User: A tryptophan in one of the target's helices stands out at this site, with methionines and acidic residues nearby. The target is an ASCH domain-containing protein from Nonomuraea, possibly just one domain of it, and the binder is a nanobody.

Target sequence: MLKAVTIWQPWSWAVAADLKPVENRTRATRHRGEIAIHAGKHWDEIGACDWRVMEAARSEMPLTADDPRFVFGAIIAVAELVDVTRDGPAPWAEPGQVHWLLAGVRPLADPVPCRGWQNVWDVPPDVEVVVRAQLDRKVRT

Starting nanobody: DVQLVESGGGLVQPGGSLRLSCAASESISSFKVMAWYRQGPGEQRELVAVIASSGRTKYADSVKGRFTISRDNAKNMVYLLMSNLRPEDTAVYYCNRGGRPPWGQGTQVTVSS

The two are predicted to dock like this:
């Protein structure tokens, strides 16, 4: 069963682009290994003008939700949740939060529309099939 | 690191006005963005207003039409003019370079009758 976490844009874009290896949460999780990155429907204005996000996007202006790079309400990548700590790396780790360390990011060519839930949640089986079909197409030697 | 010092807060009645100031220890002319944030008691920090290096501005819906952000590059100052203040505007206000540490101590704004 594929697990997922919902992250608001533009933060989820930065994760999916393999630029933001830390997800800042108020709670820890026992889950490790494969985790789908679900982009929620909310646009986070704090993220839109965040200095790290703007540098990652190579933008001289605050980001806007109508930029085509931002997908909403969909699974946009699969990553590995490697560790959960309180001493995650700068610049992405926020002091006083729990840091979920992500690696091995595999963005989806065709984001898969899906409802999100709170915390770590189970991807519905019919959605998981579509996600995994894309990941199999990208695996090459 | 750029040091940021907020000032101009205080106690004001509903409908009143305040002008917040943010003094930077270095030139702000090259900063892509400067912003004001606020944090009420037991709340998460929220974005209030943004001013880009181009001079373009953006505001949270809750303050649009009441607050004005401006910058004076020659003085290394950023300002927030707050008008028609409401009790829900009560918070500690911070200016910052798009979330980049270090943060200043902030300035308290209290709107109460």
């Amino acid at each position: 069963m594929l697990k997922a976490v919902t992250i608001w844009q533009p933060w989820s874009w930065a994760v999916a682009a393999d630029l933001k290896p830390v997800e800042n949460r108020t709670r820890a999780t026992r889950h490790r290994g494969e985790i789908a990155i679900h982009a929620g429907k909310h646009w986070d204005e704090i993220g839109a003008c965040d200095w790290r996000v703007m540098e990652a996007a190579r933008s001289e202006m605050p980001l806007t939700a109508d930029d085509p790079r931002f997908v909403f309400g969909a699974i946009i990548a699969v990553a590995e949740l490697v560790d959960v700590t309180r001493d995650g790396p700068a610049p992405w780790a926020e002091p006083g939060q729990v840091h979920w360390l992500l690696a091995g990011v595999r963005p989806l060519a065709d984001p898969v529309p899906c409802r999100g839930w709170q915390n770590v949640w189970d991807v519905p089986p019919d959605v998981e099939v579509v996600v995994r079909a894309q990941l199999d197409r990208k695996v090459r030697t | 690191d750029v040091q940021l010092v907020e000032s101009g807060g205080g106690l004001v009645q509903p409908g009143g006005s305040l002008r917040l100031s943010c003094a930077a220890s270095e030139s702000i002319s090259s900063f892509k963005v400067m912003a004001w944030y606020r944090q009420g008691p037991g709340e998460q920090r929220e974005l209030v207003a943004v001013i880009a290096s181009s001079g373009r501005t953006k505001y949270a819906d809750s303050v649009k039409g009441r607050f004005t952000i401006s910058r004076d590059n020659a003085k290394n100052m950023v300002y927030l003019l707050m008008s028609n203040l409401r009790p829900e505007d009560t918070a500690v206000y911070y200016c910052n370079r798009g979330g980049r540490p270090p943060w200043g101590q902030g300035t308290q704004v209290t709107v109460s009758s």

How should I read the results?

Reply: All structures and outcomes here are computed, not measured in experiments. Numbering runs sequentially along each chain, without an antibody scheme. Every mutation is in the nanobody, and each design is compared with the baseline, the best so far.

User: What happens with Lys32Trp plus Arg100Phe? In CDR1, Lys32 rests on target Met54, forms a salt bridge with Glu60 and hydrogen-bonds to the Ser59 backbone. In CDR3, Arg100 lies against target Trp51 and pairs with Glu55.

Reply: Predicted affinity falls sharply, and no reliable bound structure emerges. Removing two positive charges that face glutamates is a plausible cause, but the mutations' effects can't be separated.

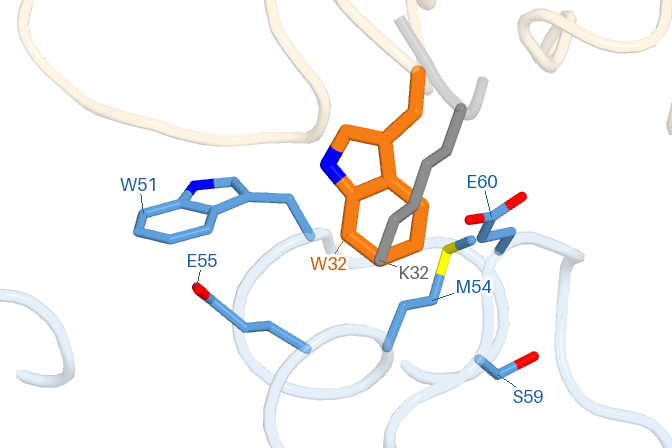
Lys32Trp near target Met54, Ser59 and Glu60, with the old side chain gray, the new one orange and target residues blue. Only one of the repeated predictions is pictured each time, with dashes for its possible hydrogen bonds; some don't hold up in repeat predictions, and the text doesn't count them.

User: What about Arg100Ile alone, replacing the arginine that meets target Trp51 and Glu55?

Reply: This is expected to hurt badly. The binding arrangement becomes uncertain, perhaps because isoleucine has neither arginine's charge nor its long reach along the tryptophan ring.

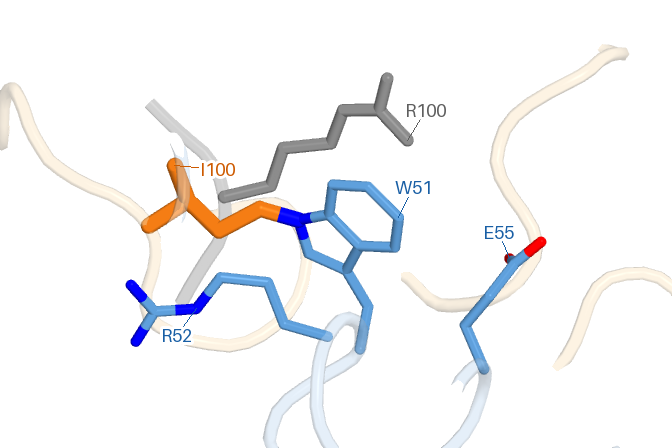
Arg100Ile with target Trp51, Arg52 and Glu55.

User: And Arg100Val, facing the same two target residues?

Reply: The predicted loss is large, with no dependable placement of the nanobody. Valine is shorter still, and hydrophobic character alone seems a poor substitute for arginine.

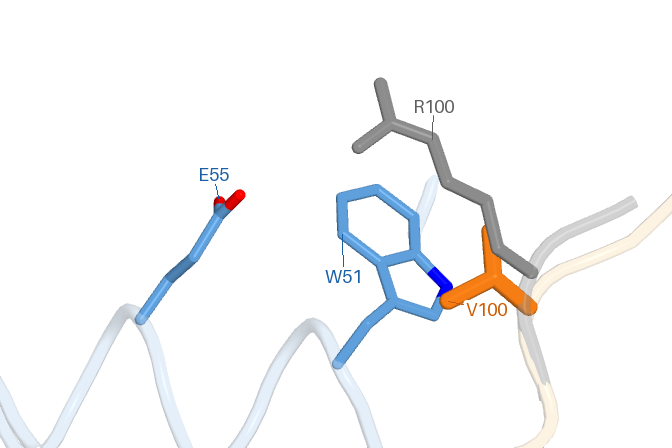
Arg100Val laid onto the baseline's pose, with target Trp51 and Glu55.

User: Suppose Gly99Trp accompanies Arg100Met. Gly99 in CDR3 only grazes target Trp51, the ring that Arg100 lies against.

Reply: The modelled interaction gets much weaker, and its geometry is unresolved. Methionine is long but cannot form a salt bridge, while tryptophan may crowd the loop. Either could be responsible.

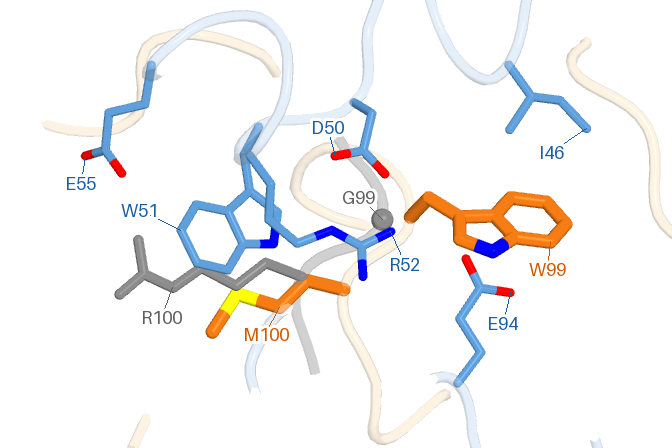
Gly99Trp and Arg100Met near target Ile46, Asp50, Trp51 and Glu55.

User: How does Gly99Pro fare, at that position of slight contact with target Trp51?

Reply: Predicted binding is greatly reduced, leaving no trustworthy complex. Proline restricts the backbone and removes its amide hydrogen, which may distort the loop beside Gly98's hydrogen bond to the target.

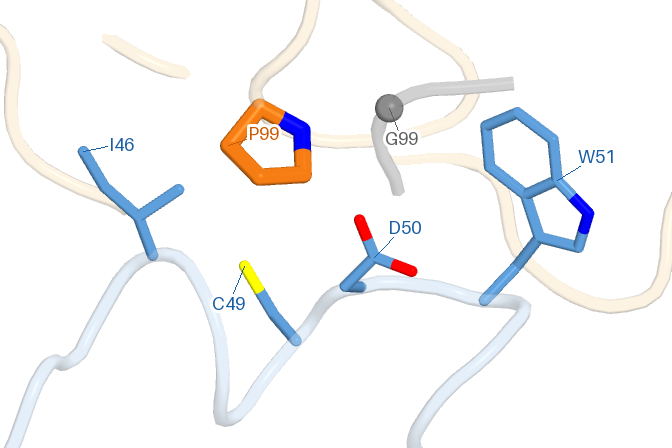
Gly99Pro with target Ile46, Cys49, Asp50 and Trp51.

User: What does Lys32Ile do? The lysine touches target Met54, Ser59 and Glu60.

Reply: It brings a large predicted loss and an uncertain pose. Isoleucine could suit the methionine, but like tryptophan it has no charge to offer Glu60, which suggests that the lysine's charged tip matters.

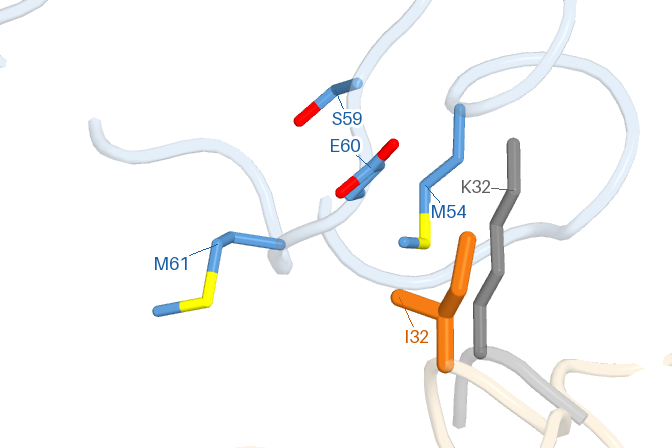
Lys32Ile with target Met54, Ser59, Glu60 and Met61.

User: Consider Gly98Tyr with Pro101Trp, both in CDR3. Gly98 makes a backbone-to-backbone hydrogen bond with target Trp51, and Pro101 just brushes that residue.

Reply: Predicted affinity drops steeply, and the nanobody has no convincing position. Two large rings may overfill the space around Trp51, though this pair can't show which is at fault.

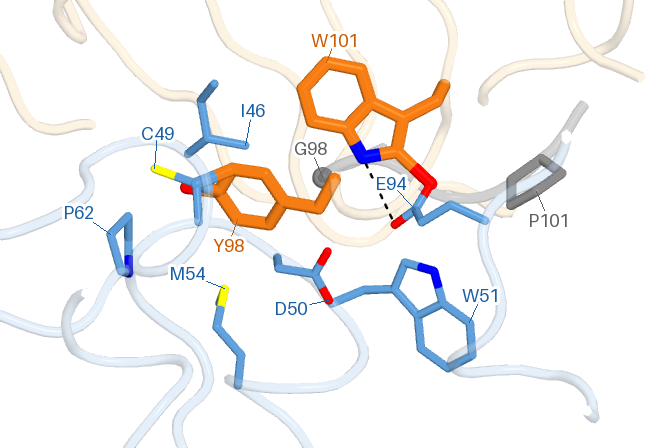
Gly98Tyr and Pro101Trp near target Cys49, Asp50, Trp51 and Met54.

User: And Gly98Tyr by itself, where the backbone bonds to target Trp51?

Reply: That is also expected to hurt severely, so tyrosine alone is enough to unsettle the modelled complex. Its bulky, rigid ring may not fit where the two backbones approach so closely.

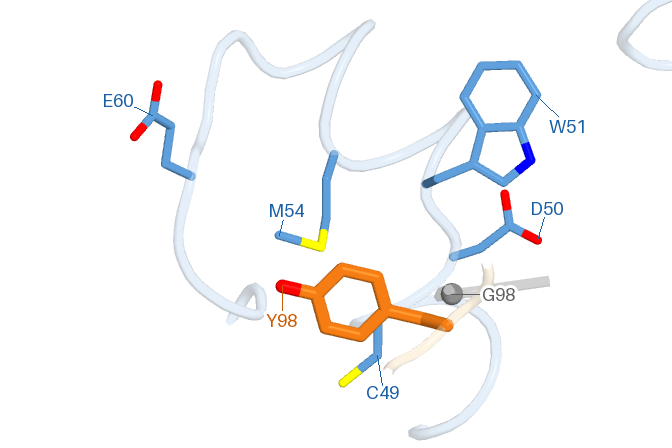
Gly98Tyr with target Cys49, Asp50, Trp51 and Met54.

User: What about Lys58Glu with Gly99Tyr? Lys58 in CDR2 forms a salt bridge with target Glu45, while Gly99 hardly contacts Trp51.

Reply: The modelled interaction weakens greatly, with no reliable structure to inspect. The charge reversal would put two acids face to face, and tyrosine could crowd CDR3. Neither explanation is tested separately.

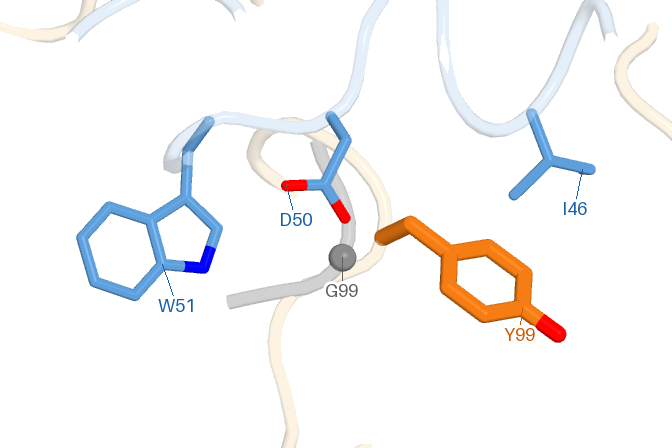
Gly99Tyr with target Ile46, Asp50 and Trp51.

User: Ala52 in CDR2 sits against target Met61. What does Ala52Leu do?

Reply: Predicted binding is much reduced, and the pose becomes doubtful. Leucine suits methionine chemically, so the likelier problem is size: alanine may already fill the available room.

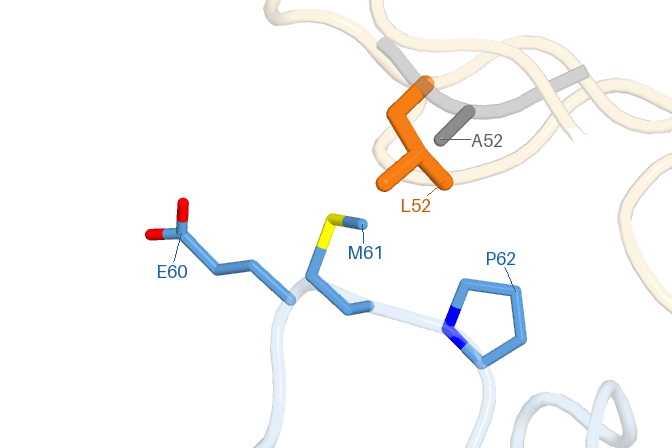
Ala52Leu with target Glu60, Met61 and Pro62.

User: Arg56, also in CDR2, leans on target Met61 too. How does Arg56Lys compare?

Reply: Predicted affinity rises sharply, and this design becomes the baseline. Lys56 still lies against Met61 and keeps the positive charge. Its slimmer end may fit more easily, but the contacts don't explain so large a change.

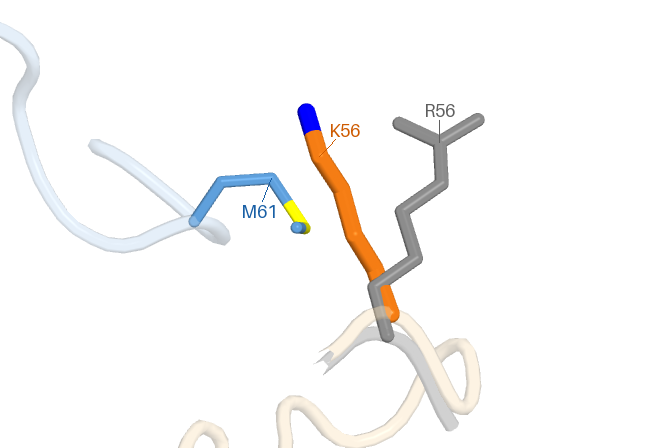
Arg56Lys with target Met61.

User: With Lys56 in place, what about Val50Tyr and Gly98Glu? Val50 in CDR2 touches target Cys49, and Gly98 has its backbone bond to Trp51.

Reply: The pair gives a clear predicted gain, and both mutations join the baseline. Tyr50 reaches target Pro62 as well as Cys49. Glu98 keeps the backbone bond and adds packing against Trp51, while the nanobody's Val33 gains contact with Cys49.

Aromatic rings often sit well on proline, and glutamate's flexible chain may fit beside Trp51 where tyrosine's ring apparently does not. This design alone can't divide the credit.

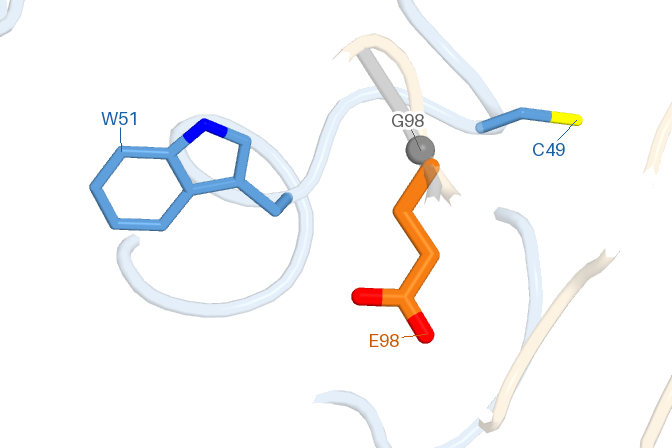
Gly98Glu with target Cys49 and Trp51.

User: What follows from Tyr50Lys plus Ser54Lys? Tyr50 covers target Cys49 and Pro62, and Ser54 in CDR2 only skims Met61.

Reply: Together they are expected to hurt considerably, and no credible pose remains. Both put charge beside largely nonpolar target residues, and one removes the ring, so either may contribute.

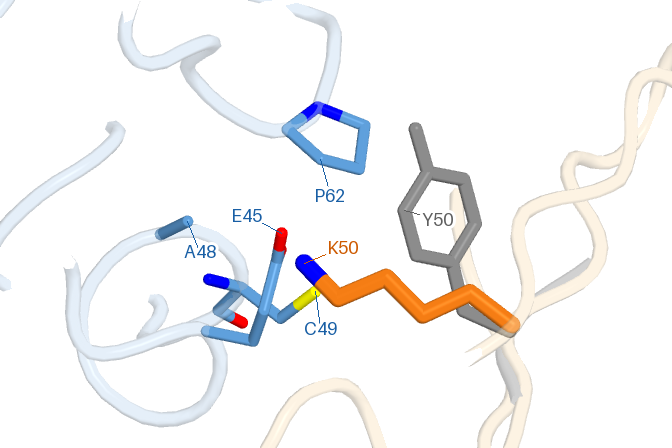
Tyr50Lys laid onto the baseline's pose, with target Glu45, Cys49 and Pro62.

User: And Tyr50Asn alone, over target Cys49 and Pro62?

Reply: Predicted affinity falls a long way, and the binding mode is uncertain. A short, polar amide probably cannot cover the nonpolar surface that tyrosine spans.

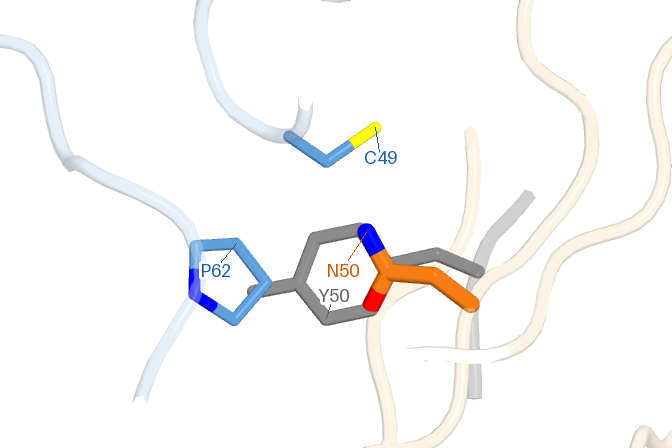
Tyr50Asn with target Cys49 and Pro62.

User: In the current baseline, Gly99 lightly touches target Cys49, Asp50 and Trp51. What does Gly99Asn do?

Reply: Predicted binding is clearly improved, so Asn99 is carried forward with Tyr50, Lys56 and Glu98. It packs against target Ile46 and Asp50 and hydrogen-bonds to Asp50. Elsewhere, the nanobody's Ser54 settles against target Met61.

A compact hydrogen-bonding side chain seems to suit this spot, without the bulk of an aromatic ring or the constraint of proline. Those alternatives come from a different baseline, however, and the aromatics are paired with other mutations.

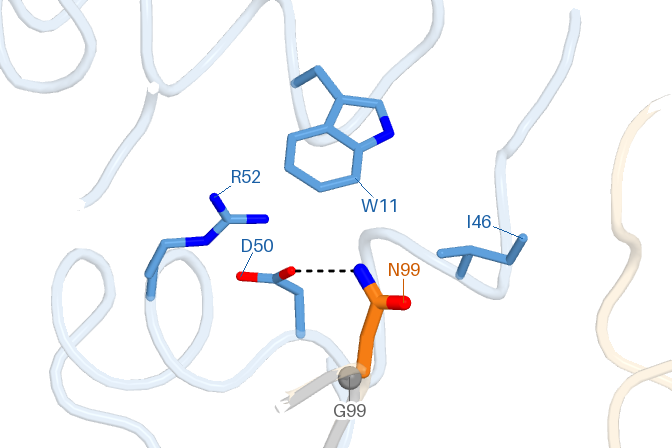
Gly99Asn with target Trp11, Ile46, Asp50 and Arg52.

User: What about Tyr50Val, putting the original residue back where tyrosine meets target Cys49 and Pro62?

Reply: The modelled interaction gets much weaker, so Tyr50 stays. Valine keeps Cys49 but loses Pro62. The nanobody's framework Leu47 also loses contact with target Ile46 and Cys49, and its Lys58 stops packing against target Glu45. This isolates the tyrosine's value in this baseline and suggests that the ring helps seat its neighbors.

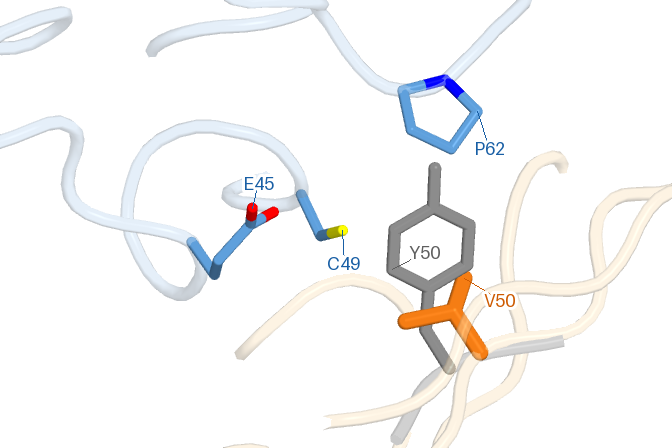
Tyr50Val with target Glu45, Cys49 and Pro62.

User: Which design comes out best overall?

Reply: The one carrying Val50Tyr, Arg56Lys, Gly98Glu and Gly99Asn. Its predicted binding is greatly improved over the start, and its interface is modelled with confidence.

Final nanobody: DVQLVESGGGLVQPGGSLRLSCAASESISSFKVMAWYRQGPGEQRELVAYIASSGKTKYADSVKGRFTISRDNAKNMVYLLMSNLRPEDTAVYYCNRENRPPWGQGTQVTVSS

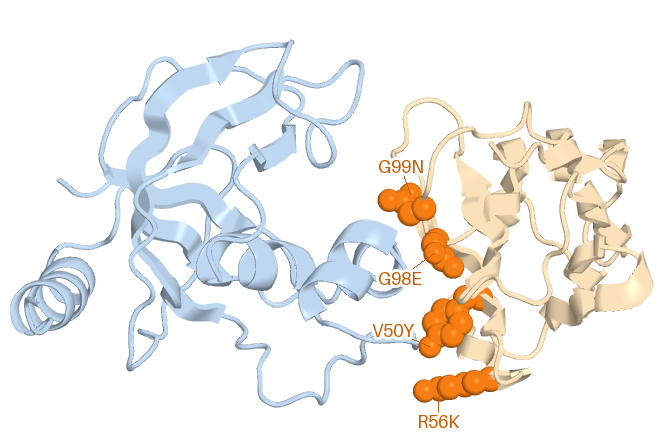
The whole final complex, with the target pale blue, the nanobody pale orange and side chains that differ from the start as orange spheres.

User: What does this target want from a binder?

Reply: The predictions favor close nonpolar packing bordered by positive charges. In CDR2, they favor an aromatic ring at position 50 across target Cys49 and Pro62, with small Ala52 and flexible Lys56 against target Met61. The nanobody's Val33, Tyr37 and Leu47 add further packing.

In CDR3, they favor Asn99 for its hydrogen bond to target Asp50, and an intact backbone bond from position 98 to target Trp51. Glutamate fits at 98, though its own contribution is unproven. Arg100 is preferred against Trp51, although its salt bridge to target Glu55 is absent from the final model, so shape may count alongside charge. Lys32 and Lys58 supply salt bridges to target Glu60 and Glu45.

The predictions disfavor hydrophobic replacements at binder positions 32 and 100, leucine at 52, tyrosine at 98, proline at 99, and valine or asparagine in place of Tyr50. On weaker evidence from paired mutations, they also argue against large rings at 99, lysine at 50 and an acid at 58.